The target was a DUF1292 domain-containing protein from Clostridia, possibly just one domain of it. The site combined an exposed beta strand, a helical stretch near the C terminus and neighboring loops.

Target sequence: MRQAEKTDEQIIRTEMCDAEGYRYTYDLLTRESRATASYRLPLYSVRVTLVTPEGKETTAELSDVFADPGRAILFFDHIRENLATPIDLPYIFEDEFHS

Starting nanobody: QVQLVESGGGSVQPGESLRLSCQASGRIYSLIRMAWYRQAPGKQRELVARIRSSGSTTYGDSAWGRFTISRDNTRNTVYLQMTSLNVEDTAVYYCNGLAIDEEYPNTIKGYWGRGTQVTVSS

The predicted pose of the binder on its target:
């Protein structure tokens, strides 16, 4: 059985930081899941984008991994404060936080 | 799109057992792990148990020693065997999955079920 149509993602917070010629962008996103026809569940995602001094861009995302906005905000603040890279993102999530 | 569907919830007396099931409606490629979470009224959702694709398991403090997470060899169903239930185990139990996105390998996707109610009362 096919899932119902998904709601568009919205960025609800963005933070940028430049360090050592690298540009870090952290996005906190939300959308309503339509995984079931009768229930809408707000879900939260986190995205990290890194641009090197040479202009090469790398992006990683934890999509729909949080069901609790408080947990999502704590995680967002944590990765931003520590300048987490795209490679770090899944390891930090599995080791430090649960949704 | 893949849906996770929980079943097996219900009302039981303290000391009794229940077995929860979570079945995926389609194939999840590059599965990282499946998990059970629970949420009692007025409390935060908490990890109960997780099982990685390797078979490695982790249990939350409240479940340790009493609950067992397992997978069907078909890889479409995950179970939570709950024994020695008490009133504090009353909650909605949610199935959760994490997988690497097939289209964007730097994306990890989360999947959540609607939950199944477990009520323990004397």
């Amino acid at each position: 059985m096919r899932q119902a149509e998904k709601t568009d993602e919205q960025i609800i917070r963005t933070e940028m930081c430049d360090a050592e010629g690298y540009r870090y962008t952290y996005d906190l996103l939300t959308r309503e899941s339509r995984a079931t026809a009768s229930y809408r569940l707000p879900l939260y995602s986190v995205r990290v984008t890194l641009v090197t001094p040479e202009g090469k861009e790398t992006t990683a995302e934890l999509s729909d991994v949080f069901a609790d906005p408080g947990r999502a905000i704590l995680f967002f603040d944590h990765i931003r404060e520590n300048l987490a890279t795209p490679i770090d993102l899944p390891y930090i999530f599995e080791d430090e936080f649960h949704s | 799109q893949v849906q996770l569907v929980e079943s097996g919830g219900g009302s039981v007396q303290p000391g009794e057992s229940l077995r929860l099931s979570c079945q995926a409606s389609g194939r999840i490629y590059s599965l990282i792990r499946m998990a059970w979470y629970r949420q009692a009224p007025g409390k935060q959702r908490e990890l109960v148990a997780r099982i990685r694709s390797s078979g490695s398991t982790t249990y939350g403090d409240s479940a340790w020693g009493r609950f067992t997470i397992s997978r069907d060899n078909t890889r479409n169903t995950v179970y939570l065997q709950m024994t020695s239930l008490n009133v504090e185990d009353t909650a909605v139990y949610y199935c959760n999955g994490l997988a690497i996105d097939e289209e964007y390998p730097n994306t990890i996707k989360g999947y959540w079920g609607r939950g199944t109610q477990v009520t323990v009362s004397s």

Positions are numbered sequentially along each chain, not by an antibody scheme. All structures and binding effects here came from computation, and none was measured.

At the start, the nanobody's CDR3 ran alongside the target strand, with Asn106, Ile108 and Gly110 pairing backbone to backbone with target Glu61 and Ser63. Binder Leu98 touched target Val65 and Phe93, while binder Arg33, Arg50 and Arg52 formed salt bridges with target Glu94. Framework residues, including Arg45 and Trp112, met the target's loops. Each candidate was made from, and compared with, the best design so far, which I call the template.

T107Y, in CDR3, underperformed the starting design in silico by a wide margin. The threonine had rested against target Glu61, and with tyrosine the complex could not be placed reliably. A large ring may have been hard to accommodate beside the paired strands.

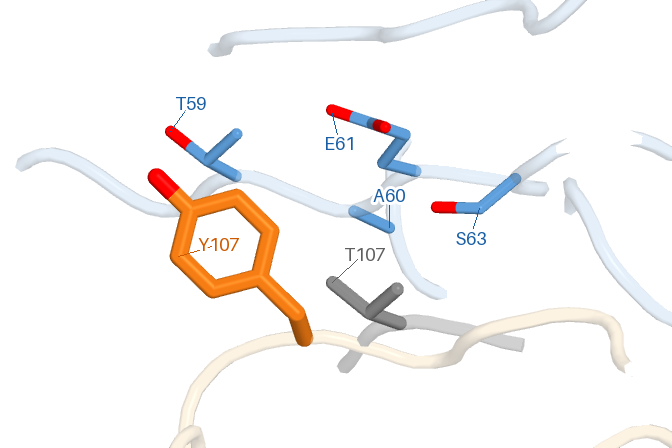
T107Y near target Thr59, Ala60, Glu61 and Ser63, with the old side chain gray, the new one orange and target residues blue. Each close-up shows one of several predicted models, with close polar atoms joined by dashes; the discussion ignores those that don't recur across predictions.

G110A, also in CDR3, was far inferior by the score. Gly110 had made a backbone hydrogen bond with target Ser63, whereas the alanine version gave no trustworthy binding mode. Glycine fits tight spaces and adopts backbone angles that other residues resist, so even an added methyl group could have disturbed the pairing.

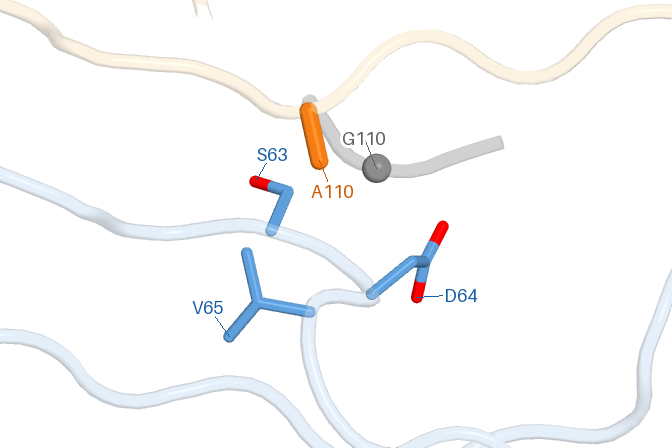
G110A beside target Ser63, Asp64 and Val65.

With L98M at the base of CDR3, the candidate heavily underperformed in silico. Leucine had sat against target Val65 and Phe93, but the methionine complex was too uncertain to interpret. Both residues are hydrophobic, which suggests that this patch also needed leucine's compact, branched shape.

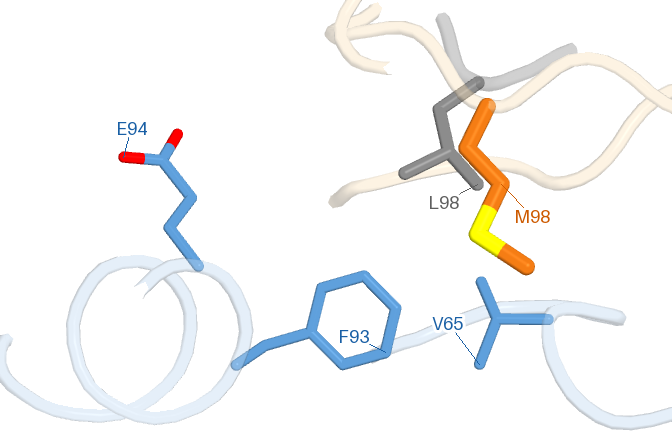
L98M with target Val65, Phe93 and Glu94.

R33G, in CDR1, outperformed the template in silico and replaced it. The salt bridge to target Glu94 disappeared, glycine made no lasting contact, and the nanobody shifted. Binder Asn106 left target Thr59 and Ala60 for Pro90, binder Thr107 gained a hydrogen bond to the backbone of target Glu61, and binder Tyr37 lost touch with target Ser99. Removing the long arginine plausibly let the nanobody settle in a way that was worth more than the salt bridge.

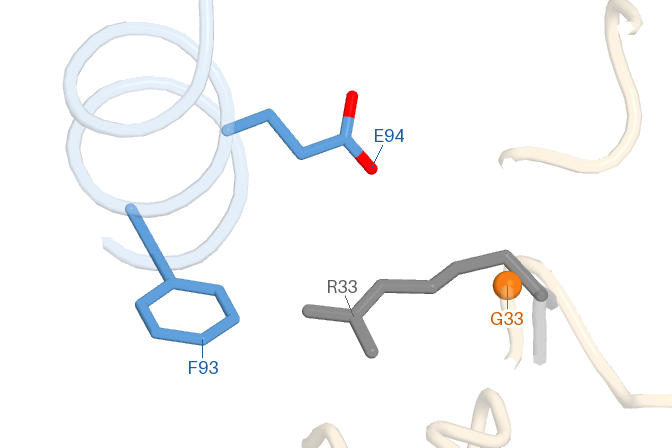
R33G next to target Phe93 and Glu94.

The CDR2 substitution T58Q was about level with the template by the score and was not kept. Threonine had only grazed target Phe97 and His98, and glutamine grazed just Phe97. Elsewhere, binder Tyr94 picked up target Leu41. Position 58 seemed too peripheral for a swap between polar side chains to matter.

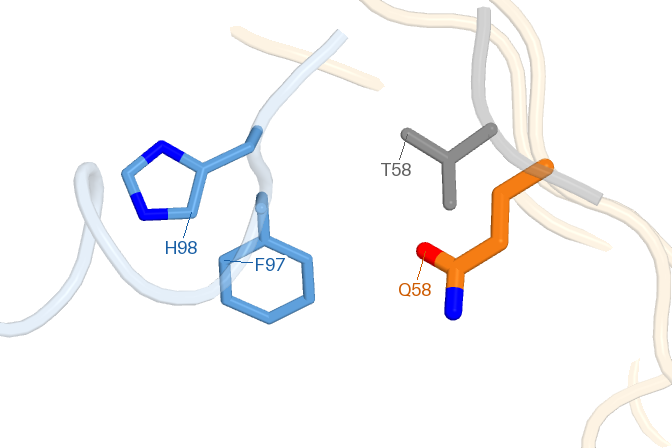
T58Q near target Phe97 and His98.

I108L, in CDR3, underperformed in silico. Besides pairing with the backbone of target Glu61 and Ser63, isoleucine had nestled against target Leu62, Pro90 and Phe93. Leucine kept all of this except Phe93, and binder Leu98 also lost target Val65. Moving the branch one carbon outward apparently spoiled the fit in the hydrophobic groove between strand and helix.

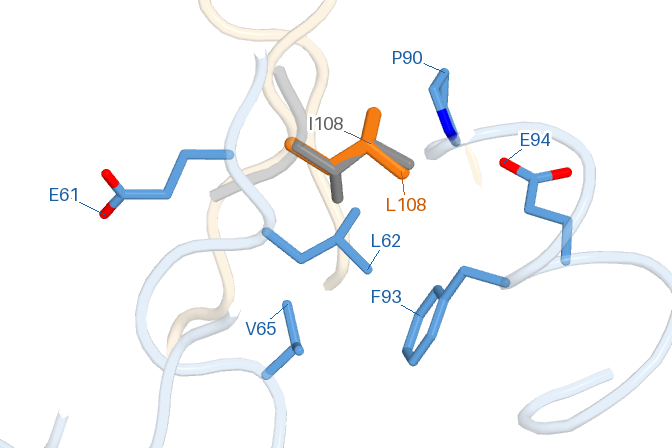
I108L among target Glu61, Leu62, Val65, Pro90, Phe93 and Glu94.

By the score, R52Y in CDR2 was inferior to the template. In the shifted pose, Arg52 had lain against target Phe97 and His98 and hydrogen bonded to the Phe97 backbone. Tyrosine merely brushed those residues and Glu94, so it probably gave up too much close contact with the helix end. A new contact between binder Tyr104 and target Met1 did not compensate.

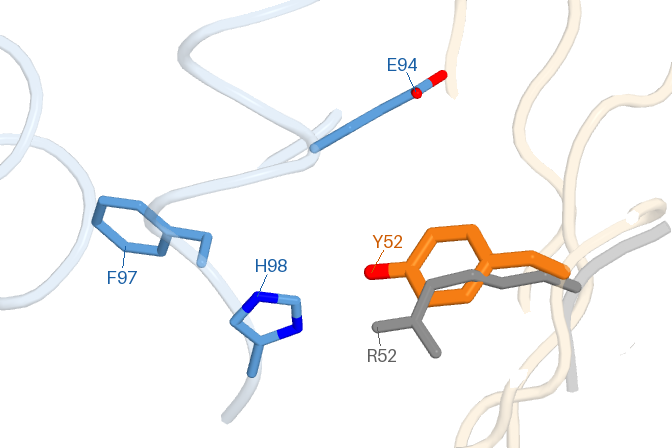
R52Y facing target Glu94, Phe97 and His98.

I108K underperformed badly in silico. The isoleucine's contacts with target Leu62, Pro90 and Phe93 gave way to a complex with no dependable pose. Lysine would have brought a charge into a nonpolar groove, where shedding its bound water is costly.

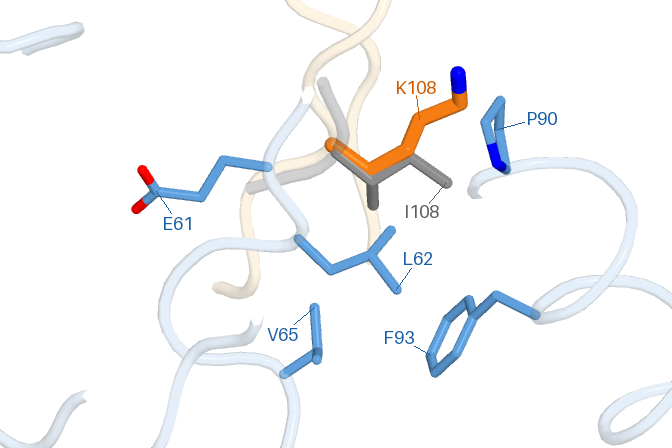
I108K with target Glu61, Leu62, Val65, Pro90 and Phe93.

I108S was greatly inferior by the score, and again no convincing pose emerged. Serine is small and polar, so it presumably left empty much of the space that isoleucine had filled against target Leu62, Pro90 and Phe93.

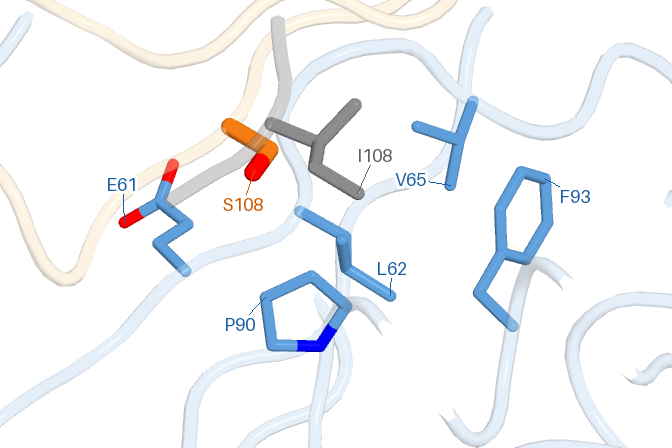
I108S amid target Glu61, Leu62, Val65, Pro90 and Phe93.

R52W roughly matched the template in silico, so arginine stayed. Tryptophan lost the hydrogen bond to the backbone of target Phe97, but it lay against Glu94, Phe97 and His98 and hydrogen bonded to His98. Taken with the tyrosine result, this suggested that the position needed close packing and perhaps a hydrogen bond, with the positive charge being optional.

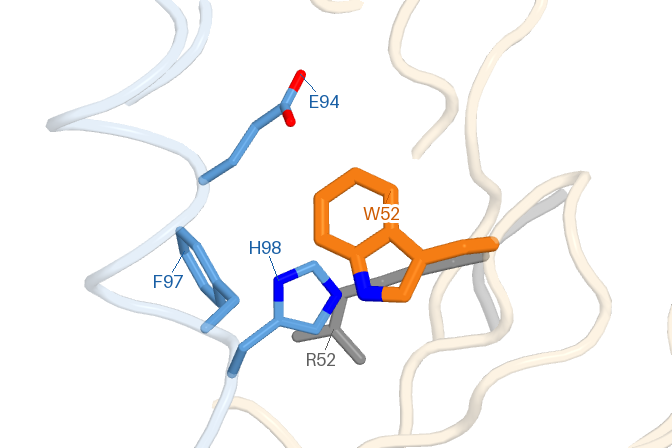
R52W alongside target Glu94, Phe97 and His98.

The candidate carrying N106D in CDR3 was much inferior by the score. Asparagine had leaned on target Pro86 and Pro90, while aspartate touched Ala60 instead. The two side chains are nearly the same size, so charge was the likely problem. Prolines offer a carboxylate no partner, and the surrounding target surface was already acidic.

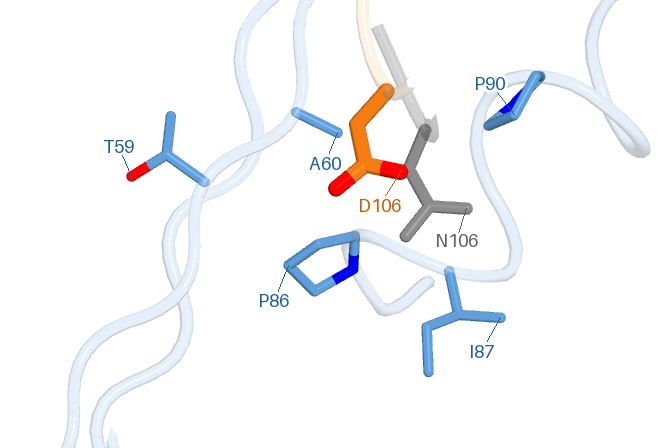
N106D with target Thr59, Ala60, Pro86, Ile87 and Pro90.

I108G underperformed in silico by a large amount and yielded no reliable complex. Glycine could in principle still pair with target Glu61 and Ser63, but it had no side chain to offer Leu62, Pro90 and Phe93. Its flexibility may also have loosened the CDR3 strand.

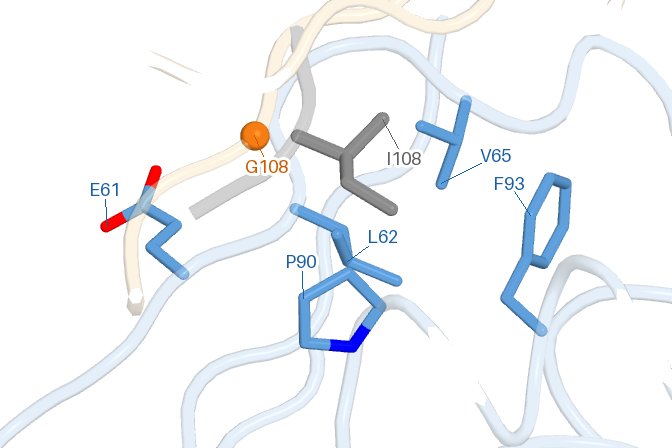
I108G opposite target Glu61, Leu62, Val65, Pro90 and Phe93.

S30N, in CDR1, was superior by the score and joined R33G in the template. Neither serine nor asparagine held a contact with the target, and the only addition was binder Tyr94 against target Ala35, in another part of the interface. The contacts did not explain the gain, though an effect on CDR1's shape was possible.

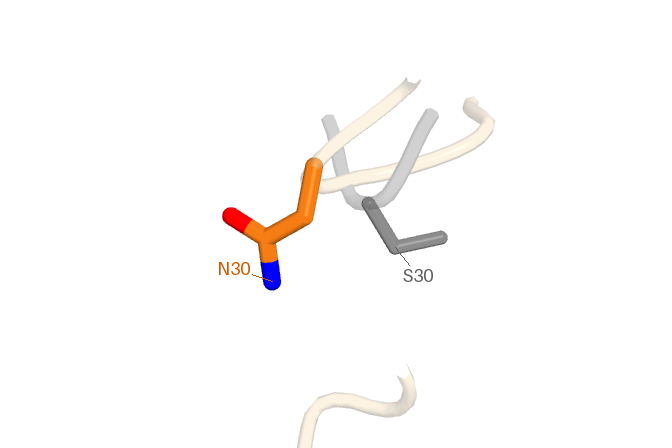
S30N, with no target residue close enough to be drawn.

K109R, in CDR3, outperformed the template in silico and was carried forward with R33G and S30N. Lysine and arginine both made only glancing contact with target Ser63, and the charge was unchanged. Nothing in the contacts accounted for the improvement.

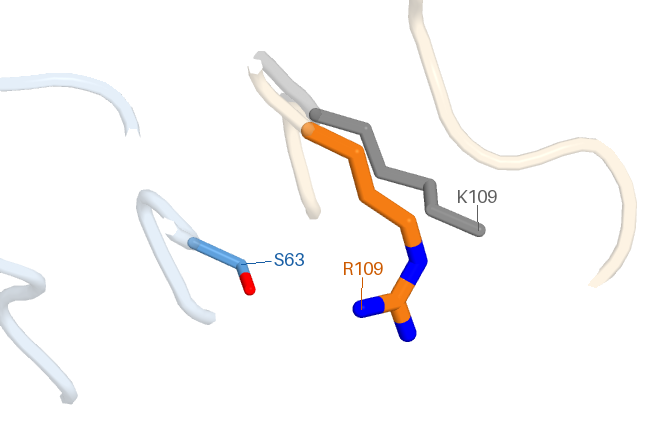
K109R next to target Ser63.

T107I came out inferior by the score. Threonine had packed against target Glu61 and hydrogen bonded to its backbone, whereas isoleucine only skimmed Glu61 and Ser63. The nanobody shifted, pulling binder Asn106 off target Pro86 and Pro90 and binder Arg114 off target Ala35. Some contacts appeared in return, including binder Arg52's salt bridge to target Glu94 and Asn106's hydrogen bond to target Thr59, both seen in the starting design. Threonine's small size and hydroxyl group probably helped hold the preferred pose.

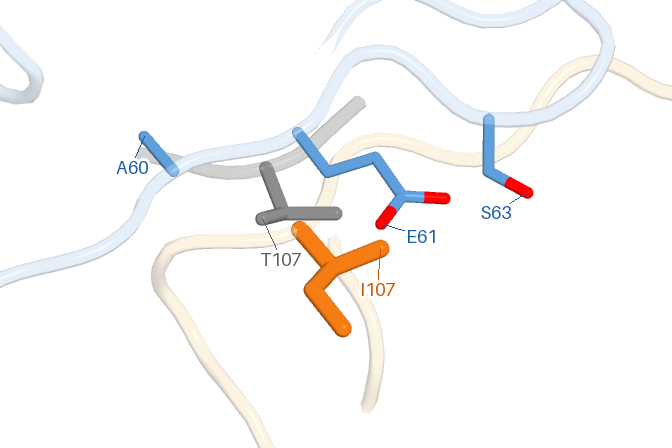
T107I beside target Ala60, Glu61 and Ser63.

I108L, now made on the updated template, underperformed sharply in silico. As before, leucine kept the backbone pairing and the contacts with target Leu62 and Pro90 but failed to reach Phe93. This time binder Asn106 also lost target Pro90. Losing Phe93 in both backgrounds supported the idea that isoleucine's exact shape mattered.

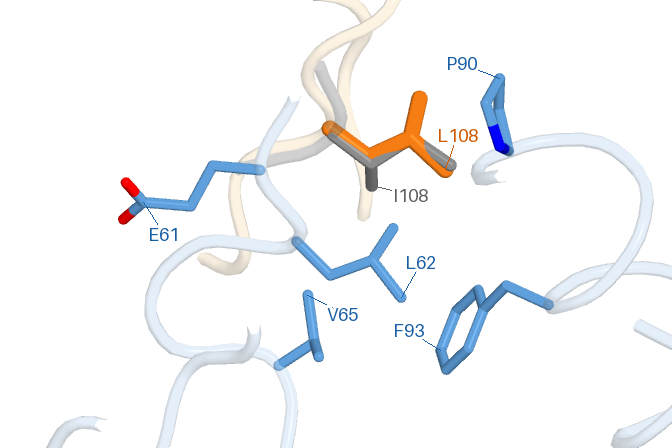
I108L on the updated template, with target Glu61, Leu62, Val65, Pro90 and Phe93.

With Y111E in CDR3, the design was inferior by the score. Neither residue kept up a contact with the target. Binder Gln39 gained target Leu41 and binder Arg114 lost target Ala35, which did not clearly explain the result. Tyrosine may have supported the loop from within the nanobody, or added negative charge may have been unwelcome near an acidic target.

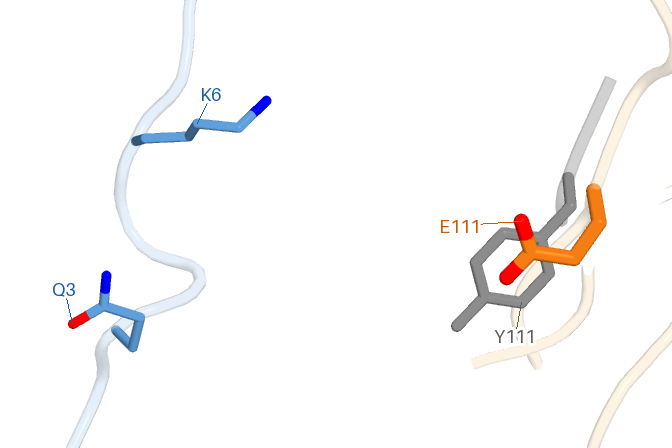
Y111E with target Gln3 and Lys6.

L98P strongly underperformed in silico. In this template leucine had touched target Val65, Phe93 and Phe97, and proline kept the phenylalanines but lost Val65. Binder Ile32 gained target Phe93 and binder Asn106 gained target Ala60, while binder Arg114 lost target Ala35. Proline's shorter reach and constrained backbone may both have hurt. Like methionine, it suggested that hydrophobicity alone was not enough here.

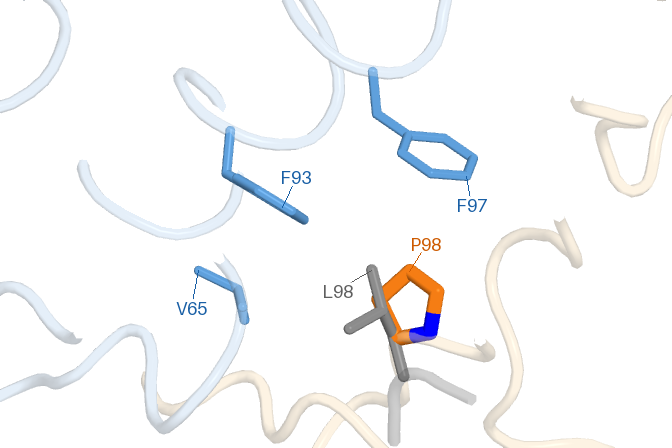
L98P against target Val65, Phe93 and Phe97.

T107H was far inferior to the template by the score. Histidine rested on target Ala60 and Glu61 but lacked threonine's hydrogen bond to the Glu61 backbone. Binder Asn106 traded target Pro86 and Pro90 for Ala60, binder Arg109 settled onto target Ser63, and binder Arg114 lost target Ala35. Tyrosine, isoleucine and histidine are all larger than threonine, so extra bulk here plausibly disturbed the seating of CDR3.

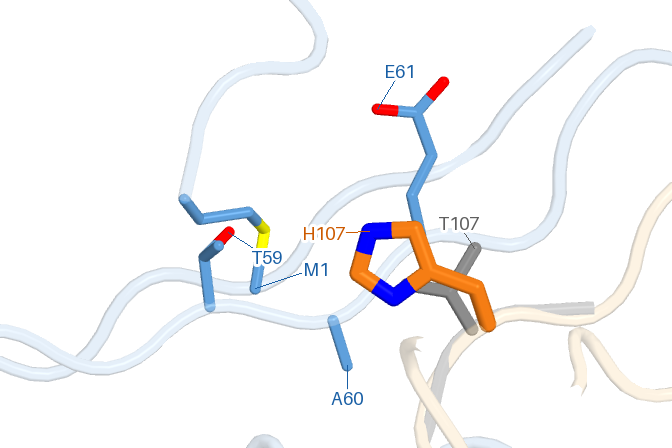
T107H near target Met1, Thr59, Ala60 and Glu61.

The best design overall was S30N+R33G+K109R. It far outperformed the starting nanobody in silico, and its interface was predicted with confidence.

Final nanobody: QVQLVESGGGSVQPGESLRLSCQASGRIYNLIGMAWYRQAPGKQRELVARIRSSGSTTYGDSAWGRFTISRDNTRNTVYLQMTSLNVEDTAVYYCNGLAIDEEYPNTIRGYWGRGTQVTVSS

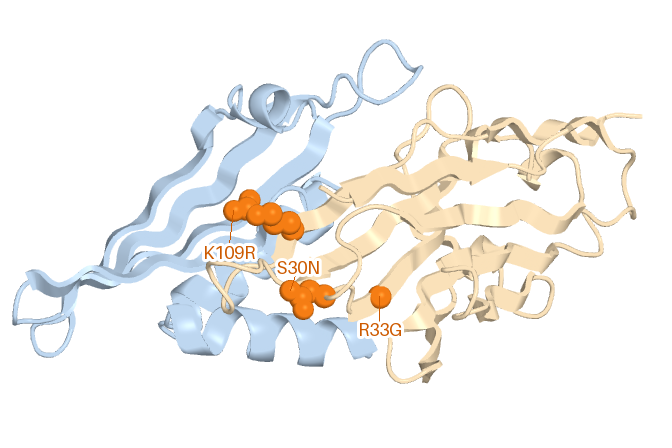
The whole final complex, with the target pale blue, the binder pale orange and the side chains that differ from the start shown as orange spheres.

What the predictions favored was a CDR3 paired with the target strand at Glu61 and Ser63, presenting closely fitted side chains. On the binder, that meant isoleucine at 108 against target Leu62, Pro90 and Phe93, and leucine at 98 against target Val65, Phe93 and Phe97. Around them, the models preferred neutral asparagine at 106 by the target's prolines, small hydrogen-bonding threonine at 107, and glycine at 110.

At the helix end, target Phe97 and His98 were best served by arginine or tryptophan at binder position 52. Binder Arg45, Arg50, Trp112 and Arg114 completed the modelled interface, though none was varied. Glycine at 33 was preferred to a salt-bridging arginine, and Asn30 and Arg109 helped for reasons the contacts left open.

The predictions argued against extra bulk at binder positions 107 and 110, acidic residues at 106 and 111, tyrosine at 52, and small, polar or charged residues at 108. Even conservative hydrophobic swaps at 98 and 108 were disfavored, so fitting the shape of this target's nonpolar surface appeared to matter more than collecting salt bridges to its Glu94.